Replacing residues in an antibody Fv against a flavin reductase

The target is flavin reductase from Krasilnikovia cinnamomea: MTASSPDEHVGQRPTWLCRACAQPWPCPDARRELLQEFQGFTSVLTIYLSAQMCEAIQDFALHHDAPPPNLYQRFLGWVRSPESGEEPSA

The starting Fv, numbered sequentially along each chain, is: VH: QVQLQQPGTELVKPGASVKLSCKASGYNFLIRNMHWVKQRPGQGLEWIGHILPFIGDTNYNEKFKRMATLTVDKSSSTAYMQLSSLTSEDSAVYYCARSKSFKNYAMDYWGQGTSVTVSS VL: EIQMTQTTSSLSASLGDRVTISCRASQDVSDKLNWYQQKPDGTVKLLIYYADNLQSGVPSRFSGSGSGTDYSLTISNLEQEDIATYFCQQTKDEPFTFGGGTKLEIK

In silico complex, binder last:
């Protein structure tokens, strides 16, 4: 067994809290990492995040929770902002 | 941190199929291409293809397209390669390796490889 | 497809030596040229990506150079743990092809 590694900033299902920092995913670190990863490929990043948002909506519905408001802003609203990487709202 | 776990050996009879696994951990599996590479004993490396897990988009070396199929299981962060209609020429070590980034296809982490032996 | 050639298949050198391994592409690969080290136990590591960028965690005695169709990996101050086979690979166009490898031995 190799030594444990730092947690990745990915959304943990079904809560969609960040695995590493427990903030609502995409957390500030995840946003920064994703923008760097997909630099010049914003349309692909948008497709990825849209797919994740759809999974989150389904997860919230299955747990009888009303979806949090502003999921579009949480998952996608920061992608083309000059201030991308801001902490997601709860 | 980043790990790609592969089983060590597979024994297969000629004409059969095998499904090789590559379990990823320590990074966002969905957004980085996973490559598969063949190495026959004492020989060089051959690129088989890659898959982008969140879409399932695949690209194959034409040489392997008729026998190799790449898939993923997103929930277990596991990539698979199925090899069909195996012959003795398919006896090799098969590696999985991830792309360094979405746009950089250098393979920065490799699994330990699975040794596939095709014999009667 | 792009063919990658490493004309030297085997190389012997002494500890502390400076060794250069060459790689030639059949056409321009626009610096999308990577170098890998395969240890005798089969473990593979990325050394250099995009011709001359040192991968994180790789000792600075490794360096890459070249452009167009001609590329080189240089190992300065050779150490015992550098016993391995070294492969170049182009990632400009699919299929992503490898050179035939250069096996380095310490005499």
């Amino acid at each position: 067994m190799t030594a444990s590694s730092p947690d990745e900033h990915v959304g943990q299902r079904p809560t969609w809290l960040c695995r590493a920092c427990a903030q609502p995913w995409p957390c500030p670190d995840a946003r920064r990492e994703l923008l760097q990863e997909f630099q010049g490929f914003t349309s692909v990043l948008t497709i990825y995040l849209s797919a994740q948002m759809c999974e989150a909506i389904q997860d919230f519905a299955l747990h009888h929770d009303a979806p949090p408001p502003n999921l579009y802003q949480r998952f996608l609203g920061w992608v083309r902002s000059p201030e991308s990487g801001e902490e997601p709202s709860a | 941190q980043v790990q790609l776990q592969q089983p060590g050996t597979e024994l297969v009879k000629p004409g059969a199929s095998v499904k090789l696994s590559c379990k990823a951990s320590g990074y966002n599996f969905l957004i980085r291409n996973m490559h598969w590479v063949k190495q026959r004993p004492g020989q060089g490396l051959e690129w088989i293809g890659h898959i982008l897990p969140f879409i399932g988009d695949t690209n194959y070396n034409e040489k392997f397209k008729r026998m190799a199929t790449l898939t993923v299981d997103k929930s277990s962060s596991t990539a698979y390669m199925q090899l069909s209609s195996l012959t003795s020429e398919d006896s090799a070590v098969y590696y999985c390796a991830r792309s360094k980034s979405f746009k950089n296809y250098a393979m920065d982490y490799w699994g330990q490889g699975t040794s596939v032996t095709v014999s009667s | 497809e792009i063919q990658m050639t490493q004309t030297t298949s085997s190389l012997s050198a002494s500890l502390g030596d400076r060794v250069t391994i060459s790689c030639r592409a059949s056409q321009d690969v626009s610096d999308k040229l990577n170098w890998y080290q395969q240890k005798p136990d089969g473990t593979v590591k990325l050394l250099i990506y995009y011709a001359d960028n040192l991968q994180s965690g790789v000792p600075s005695r490794f360096s890459g150079s070249g452009s167009g169709t001609d590329y080189s990996l240089t190992i300065s101050n050779l150490e015992q743990e550098d016993i391995a086979t070294y492969f170049c690979q182009q990632t400009k166009d699919e299929p992503f092809t490898f050179g035939g490898g250069t096996k380095l031995e310490i005499k």

Every structure and binding outcome here is computed, and none comes from a measurement.

1. Q: In the starting design, heavy Leu30 in CDR-H1 rests against target Tyr48. Heavy Phe102 in CDR-H3 lies against target Glu37, Phe38, Phe41 and Val44, and its backbone hydrogen-bonds to Glu37. Is the heavy L30A+F102H mutant likely to gain or lose affinity? A: It is predicted to lose a great deal, so the start remains the working design. No reliable pose emerges. Shortening the leucine and making the ring polar may both cost hydrophobic contact, but their effects cannot be separated.

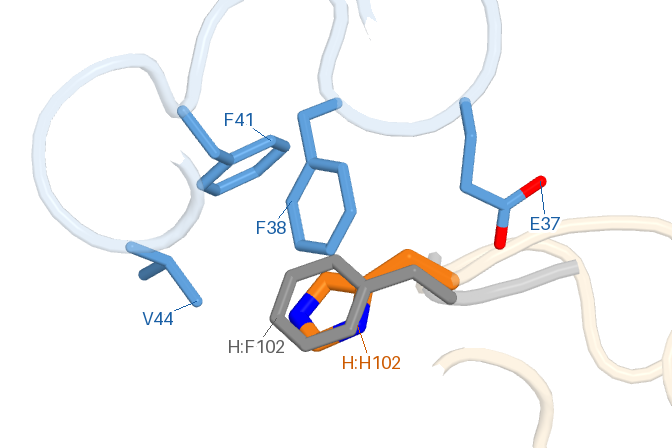
Heavy F102H, with the old side chain in gray, the new one in orange, and target Glu37, Phe38, Phe41 and Val44 in blue. Dashes in these pictures mark polar contacts in a single prediction; the text goes by what most predictions agree on, which may be fewer bonds.

2. Q: Heavy Lys103 leans on target Phe41, which heavy Phe102 also touches. Does heavy F102M+K103T weaken or strengthen the binder's grip? A: It greatly weakens the predicted grip. The mutant cannot be placed with confidence. A flexible methionine and a short threonine may cover the target's aromatic rings less well than a flat ring and lysine's long carbon chain.

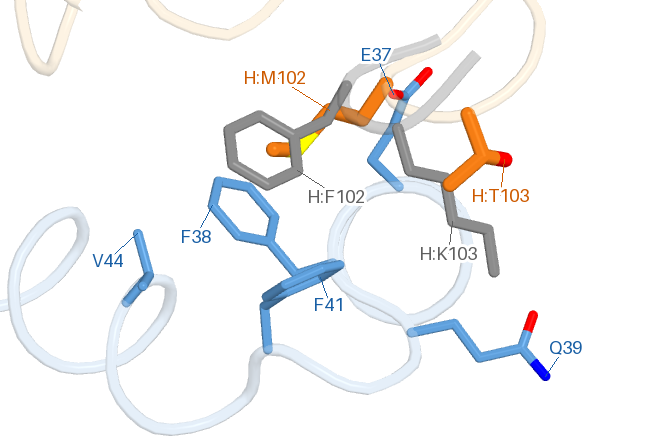
Heavy F102M+K103T beside target Glu37, Phe38, Gln39, Phe41 and Val44.

3. Q: Heavy Ile31 in CDR-H1 meets target Glu37, Phe38 and Tyr48, sharing Glu37 and Phe38 with heavy Phe102. Could heavy I31V+F102L weaken the interaction? A: Yes, it is expected to weaken it severely. The new contacts are uncertain. Both replacements are hydrophobic but smaller, which suggests that size or shape matters at one or both positions.

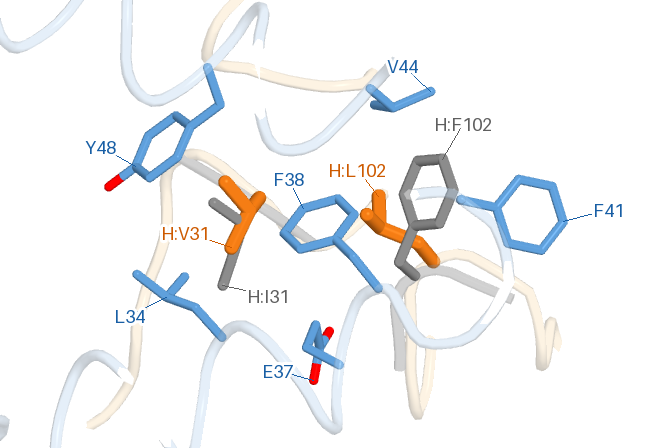
Heavy I31V+F102L, laid onto the earlier pose, with target Leu34, Glu37, Phe38, Phe41, Val44 and Tyr48.

4. Q: Light Asp52 in CDR-L2 has no lasting contact with the target. Is light D52S an improvement over the working design? A: No, its predicted binding is on par, and the working design is unchanged. The serine does not engage the target either, which probably explains why removing the charge matters so little.

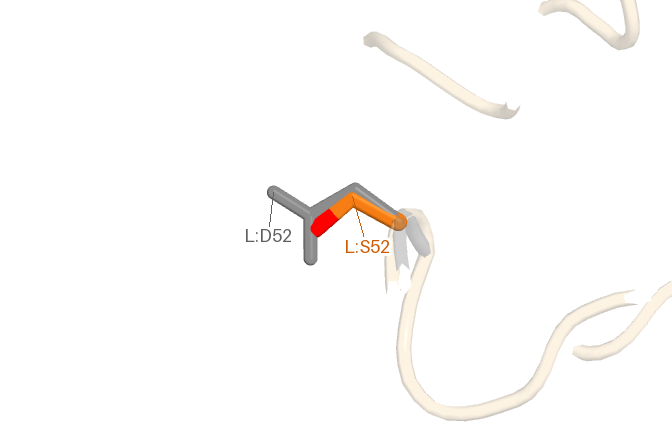
Light D52S, with the old binder laid onto the new pose and no target residue near enough to draw.

5. Q: Heavy Leu30 and Ile31 both touch target Tyr48, and the isoleucine also reaches target Glu37 and Phe38. In which direction does heavy L30V+I31T push binding? A: Sharply downward, in the prediction. No dependable arrangement of the complex appears. Valine shortens one side chain and threonine makes the other smaller and more polar, so the loop may fit the target's rings poorly.

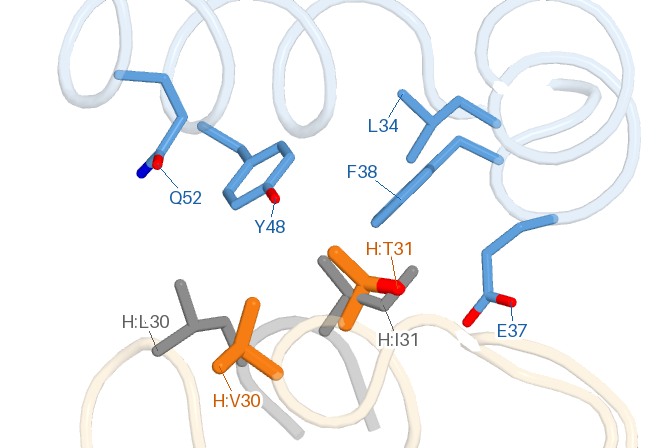
Heavy L30V+I31T near target Leu34, Glu37, Phe38, Tyr48 and Gln52.

6. Q: Heavy Tyr27 in CDR-H1 only grazes target Glu8, while heavy Phe102 covers target Glu37, Phe38, Phe41 and Val44. Should heavy Y27N+F102I gain or lose affinity? A: A large loss is predicted. The pose shifts, and heavy Asn27 touches target Trp25 and hydrogen-bonds to target Tyr48, Gln52 and the Gly11 backbone. Heavy Arg32 and Arg98 gain salt bridges to target Glu8, and heavy Ser101 meets target Glu37. However, heavy Ile102 misses target Phe41 and Val44, heavy Asn28 loses its hydrogen bond to target Tyr48, and heavy Ile31 leaves target Glu37. The new polar contacts apparently cannot make up for the original fit.

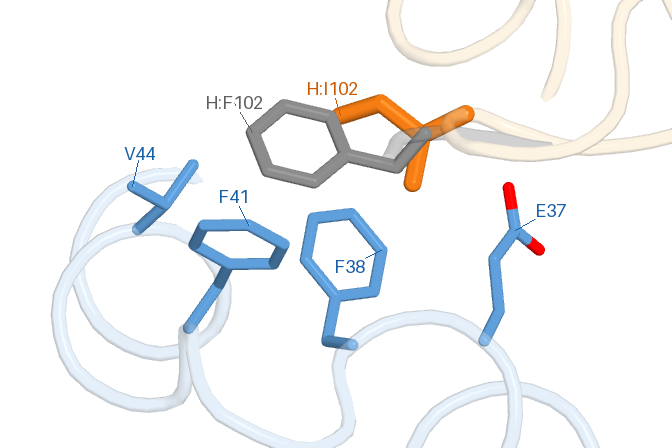
Heavy F102I with target Glu37, Phe38, Phe41 and Val44.

7. Q: Heavy Phe54 in CDR-H2 sits against target Val44, Ile47 and Tyr48, and heavy Ile31 touches that same tyrosine. Does heavy I31F+F54Y loosen or tighten the grip? A: It loosens the modelled grip considerably. Without a trustworthy pose, the cause is a guess: a ring may crowd heavy position 31, or the added hydroxyl at heavy position 54 may suit its nonpolar surroundings poorly.

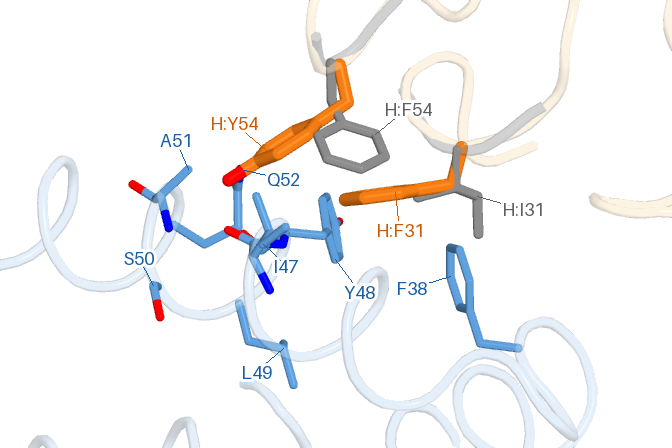
Heavy I31F+F54Y, laid onto the earlier pose, with target residues including Phe38, Ile47, Tyr48 and Gln52.

8. Q: Heavy Asn28 in CDR-H1 touches target Val10 and hydrogen-bonds to target Tyr48, against which heavy Ile31 also rests. Could heavy N28Y+I31Y weaken the interaction? A: Yes, the computed interaction is far weaker. How this mutant would sit is unresolved. The bulky tyrosines may not fit where the smaller residues do, and the asparagine's hydrogen bond may be lost.

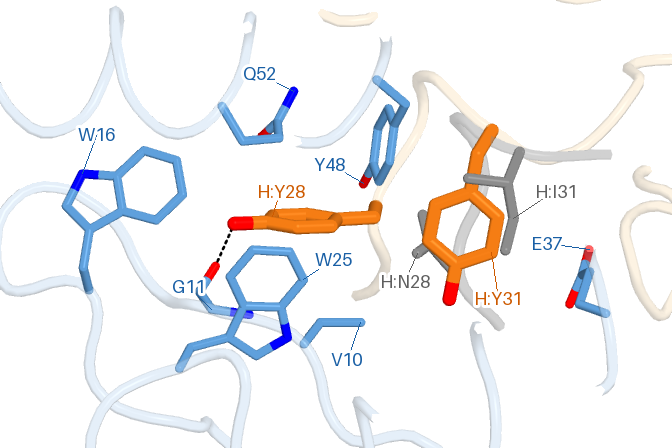
Heavy N28Y+I31Y with target residues including Val10, Trp25, Glu37 and Tyr48.

9. Q: Heavy Leu30 and Phe54 both lie against target Tyr48, with the phenylalanine also covering target Val44 and Ile47. Does heavy L30F+F54G improve on the working design? A: No, it is predicted to be a long step backward. No convincing pose is found. Glycine removes a whole ring and makes the backbone more flexible, and a larger residue at heavy position 30 may fail to compensate or may itself interfere.

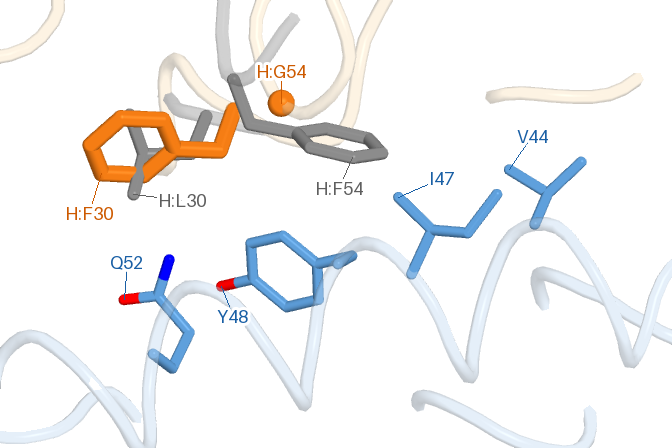
Heavy L30F+F54G beside target Val44, Ile47, Tyr48 and Gln52.

10. Q: Neither heavy Ile55 in CDR-H2 nor light Asp52 touches the target consistently. In which direction does heavy I55L + light D52S push binding? A: Upward, by prediction, and this mutant becomes the working design. Heavy Leu55 just brushes target Ile47, while light Ser52 still makes no stable contact. Because light D52S alone changes little, the leucine probably supplies the gain. Its different branching may extend the hydrophobic surface beside heavy Phe54, though the contact is faint.

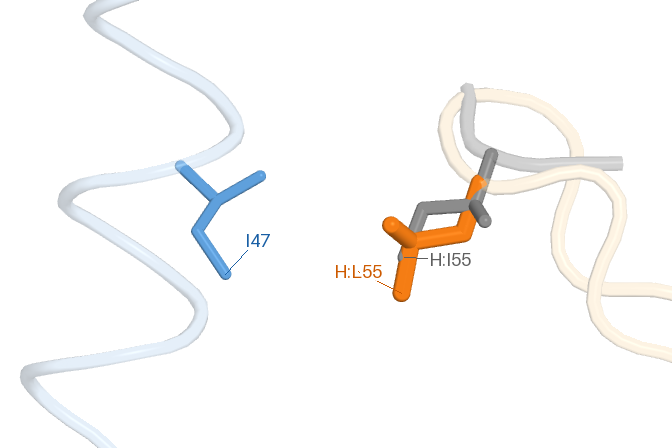
Heavy I55L beside target Ile47.

11. Q: Heavy Asp57 in CDR-H2 and heavy Tyr105 in CDR-H3 both lack persistent target contacts. Is heavy D57E+Y105P likely to gain or lose affinity? A: It is predicted to gain, and both replacements join the working design. Neither new residue settles against the target, so contacts do not explain the result. Proline might stiffen CDR-H3 in a useful shape, but neither replacement is tested alone.

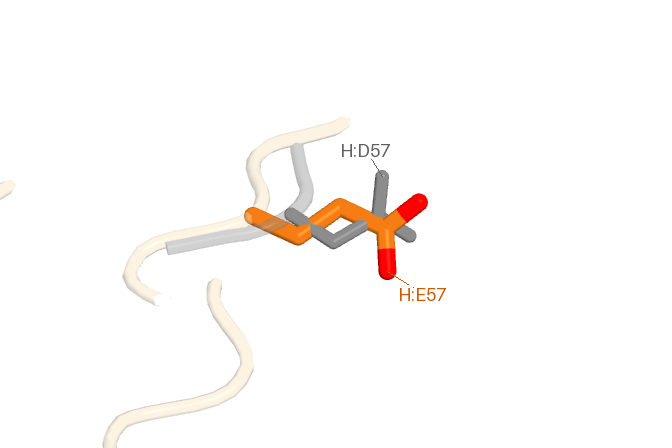
Heavy D57E, with no target residue close enough to show.

12. Q: Heavy Arg98, at the base of CDR-H3, has no regular partner on the target in the working design. Does heavy R98K weaken or strengthen the grip? A: It strengthens the predicted grip and is carried forward. The lysine has no such partner either. Elsewhere, heavy Arg32 gains a salt bridge to target Glu8, and heavy Ser101 comes against target Glu37 as heavy Ile31 leaves it. The effect is probably indirect, with a smaller side chain of the same charge letting nearby loops settle differently.

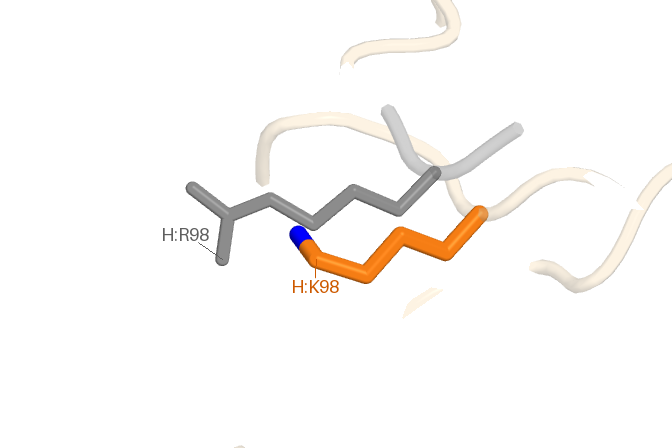
Heavy R98K, with no target residue within drawing range.

13. Q: Heavy Phe102 still spans target Glu37, Phe38, Phe41 and Val44. Could heavy F102M on its own weaken the interaction? A: Yes, it is expected to, and the working design keeps phenylalanine. Methionine retains the backbone hydrogen bond and the contact with target Glu37 and Phe38, but loses Phe41 and Val44. Heavy Ile31 also returns to target Glu37 in place of heavy Ser101. The broad ring seems to matter because it covers the whole patch.

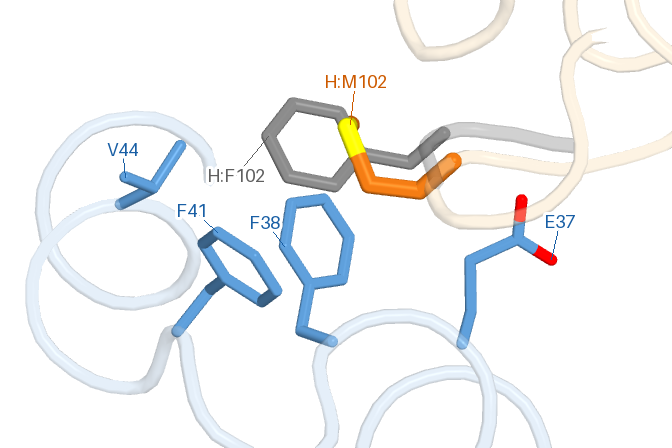
Heavy F102M with target Glu37, Phe38, Phe41 and Val44.

14. Q: Heavy Arg32 in CDR-H1 forms salt bridges with target Glu8 and Glu37. Is heavy R32H an improvement? A: No, it is a step backward in predicted binding, so arginine stays. Histidine touches and hydrogen-bonds to target Glu37, but the salt bridges disappear. Heavy Asn28 loses its backbone hydrogen bond to target Glu8, and heavy Ile31 takes over from heavy Ser101 at target Glu37. A shorter, mostly neutral side chain probably cannot hold both glutamates.

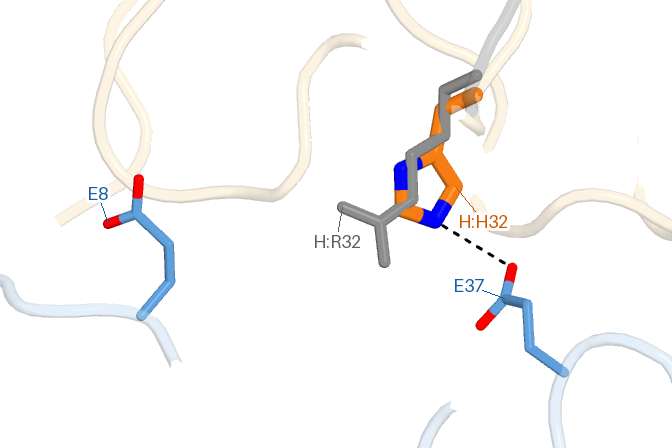
Heavy R32H with target Glu8 and Glu37.

15. Q: Heavy Phe54 covers target Val44, Ile47 and Tyr48, and heavy Phe102 covers the neighbouring patch around target Phe38 and Phe41. Which way does heavy F54S+F102Y push binding? A: Predicted binding falls steeply, and the working design stands. Heavy Ser54 only skims target Tyr48, whereas heavy Tyr102 keeps the phenylalanine's contacts. The missing ring at heavy position 54 is therefore the likelier cause, although a cost from tyrosine's hydroxyl cannot be excluded.

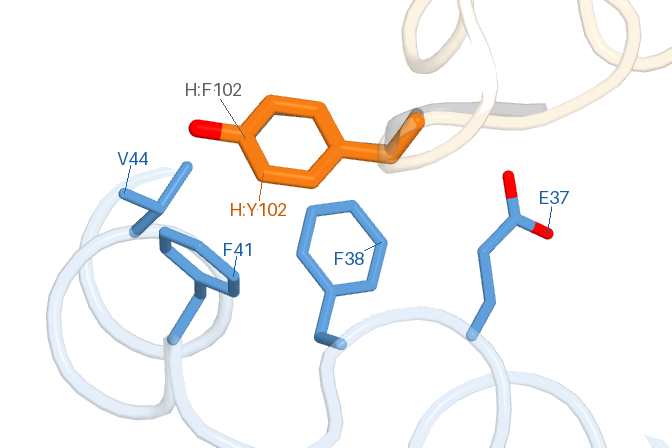
Heavy F102Y with target Glu37, Phe38, Phe41 and Val44.

The best design overall carries heavy I55L+D57E+R98K+Y105P and light D52S. It is predicted to bind far better than the start, with a confidently modelled interface.

Its sequence is: VH: QVQLQQPGTELVKPGASVKLSCKASGYNFLIRNMHWVKQRPGQGLEWIGHILPFLGETNYNEKFKRMATLTVDKSSSTAYMQLSSLTSEDSAVYYCAKSKSFKNPAMDYWGQGTSVTVSS VL: EIQMTQTTSSLSASLGDRVTISCRASQDVSDKLNWYQQKPDGTVKLLIYYASNLQSGVPSRFSGSGSGTDYSLTISNLEQEDIATYFCQQTKDEPFTFGGGTKLEIK

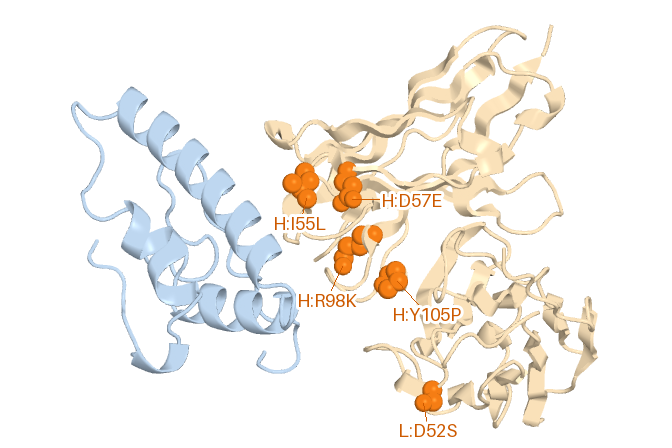
The whole final complex, with the target in pale blue, the binder in pale orange and the side chains that differ from the start as orange spheres.

The predictions favor a heavy chain that covers the target's hydrophobic helical surface and pairs with the glutamates beside it. That means rings at heavy position 102, against target Glu37, Phe38, Phe41 and Val44, and at heavy position 54, against target Val44, Ile47 and Tyr48. Heavy Leu30 and Ile31 supply medium-sized aliphatic side chains around target Tyr48, to which the small, polar heavy Asn28 hydrogen-bonds. Heavy Arg32 offers a long, positive side chain to target Glu8 and Glu37, and heavy Ser101 also touches Glu37. Heavy Lys103 lies along target Phe41 and hydrogen-bonds to the backbone of target Gln39.

The predictions argue against giving up the ring at heavy position 102 or the charge at heavy position 32. They also discourage stripping heavy Phe54 or resizing heavy positions 28, 30 and 31, though that evidence comes only from paired replacements. They favor keeping these contact residues and adjusting nearby loop positions that make little or no contact themselves.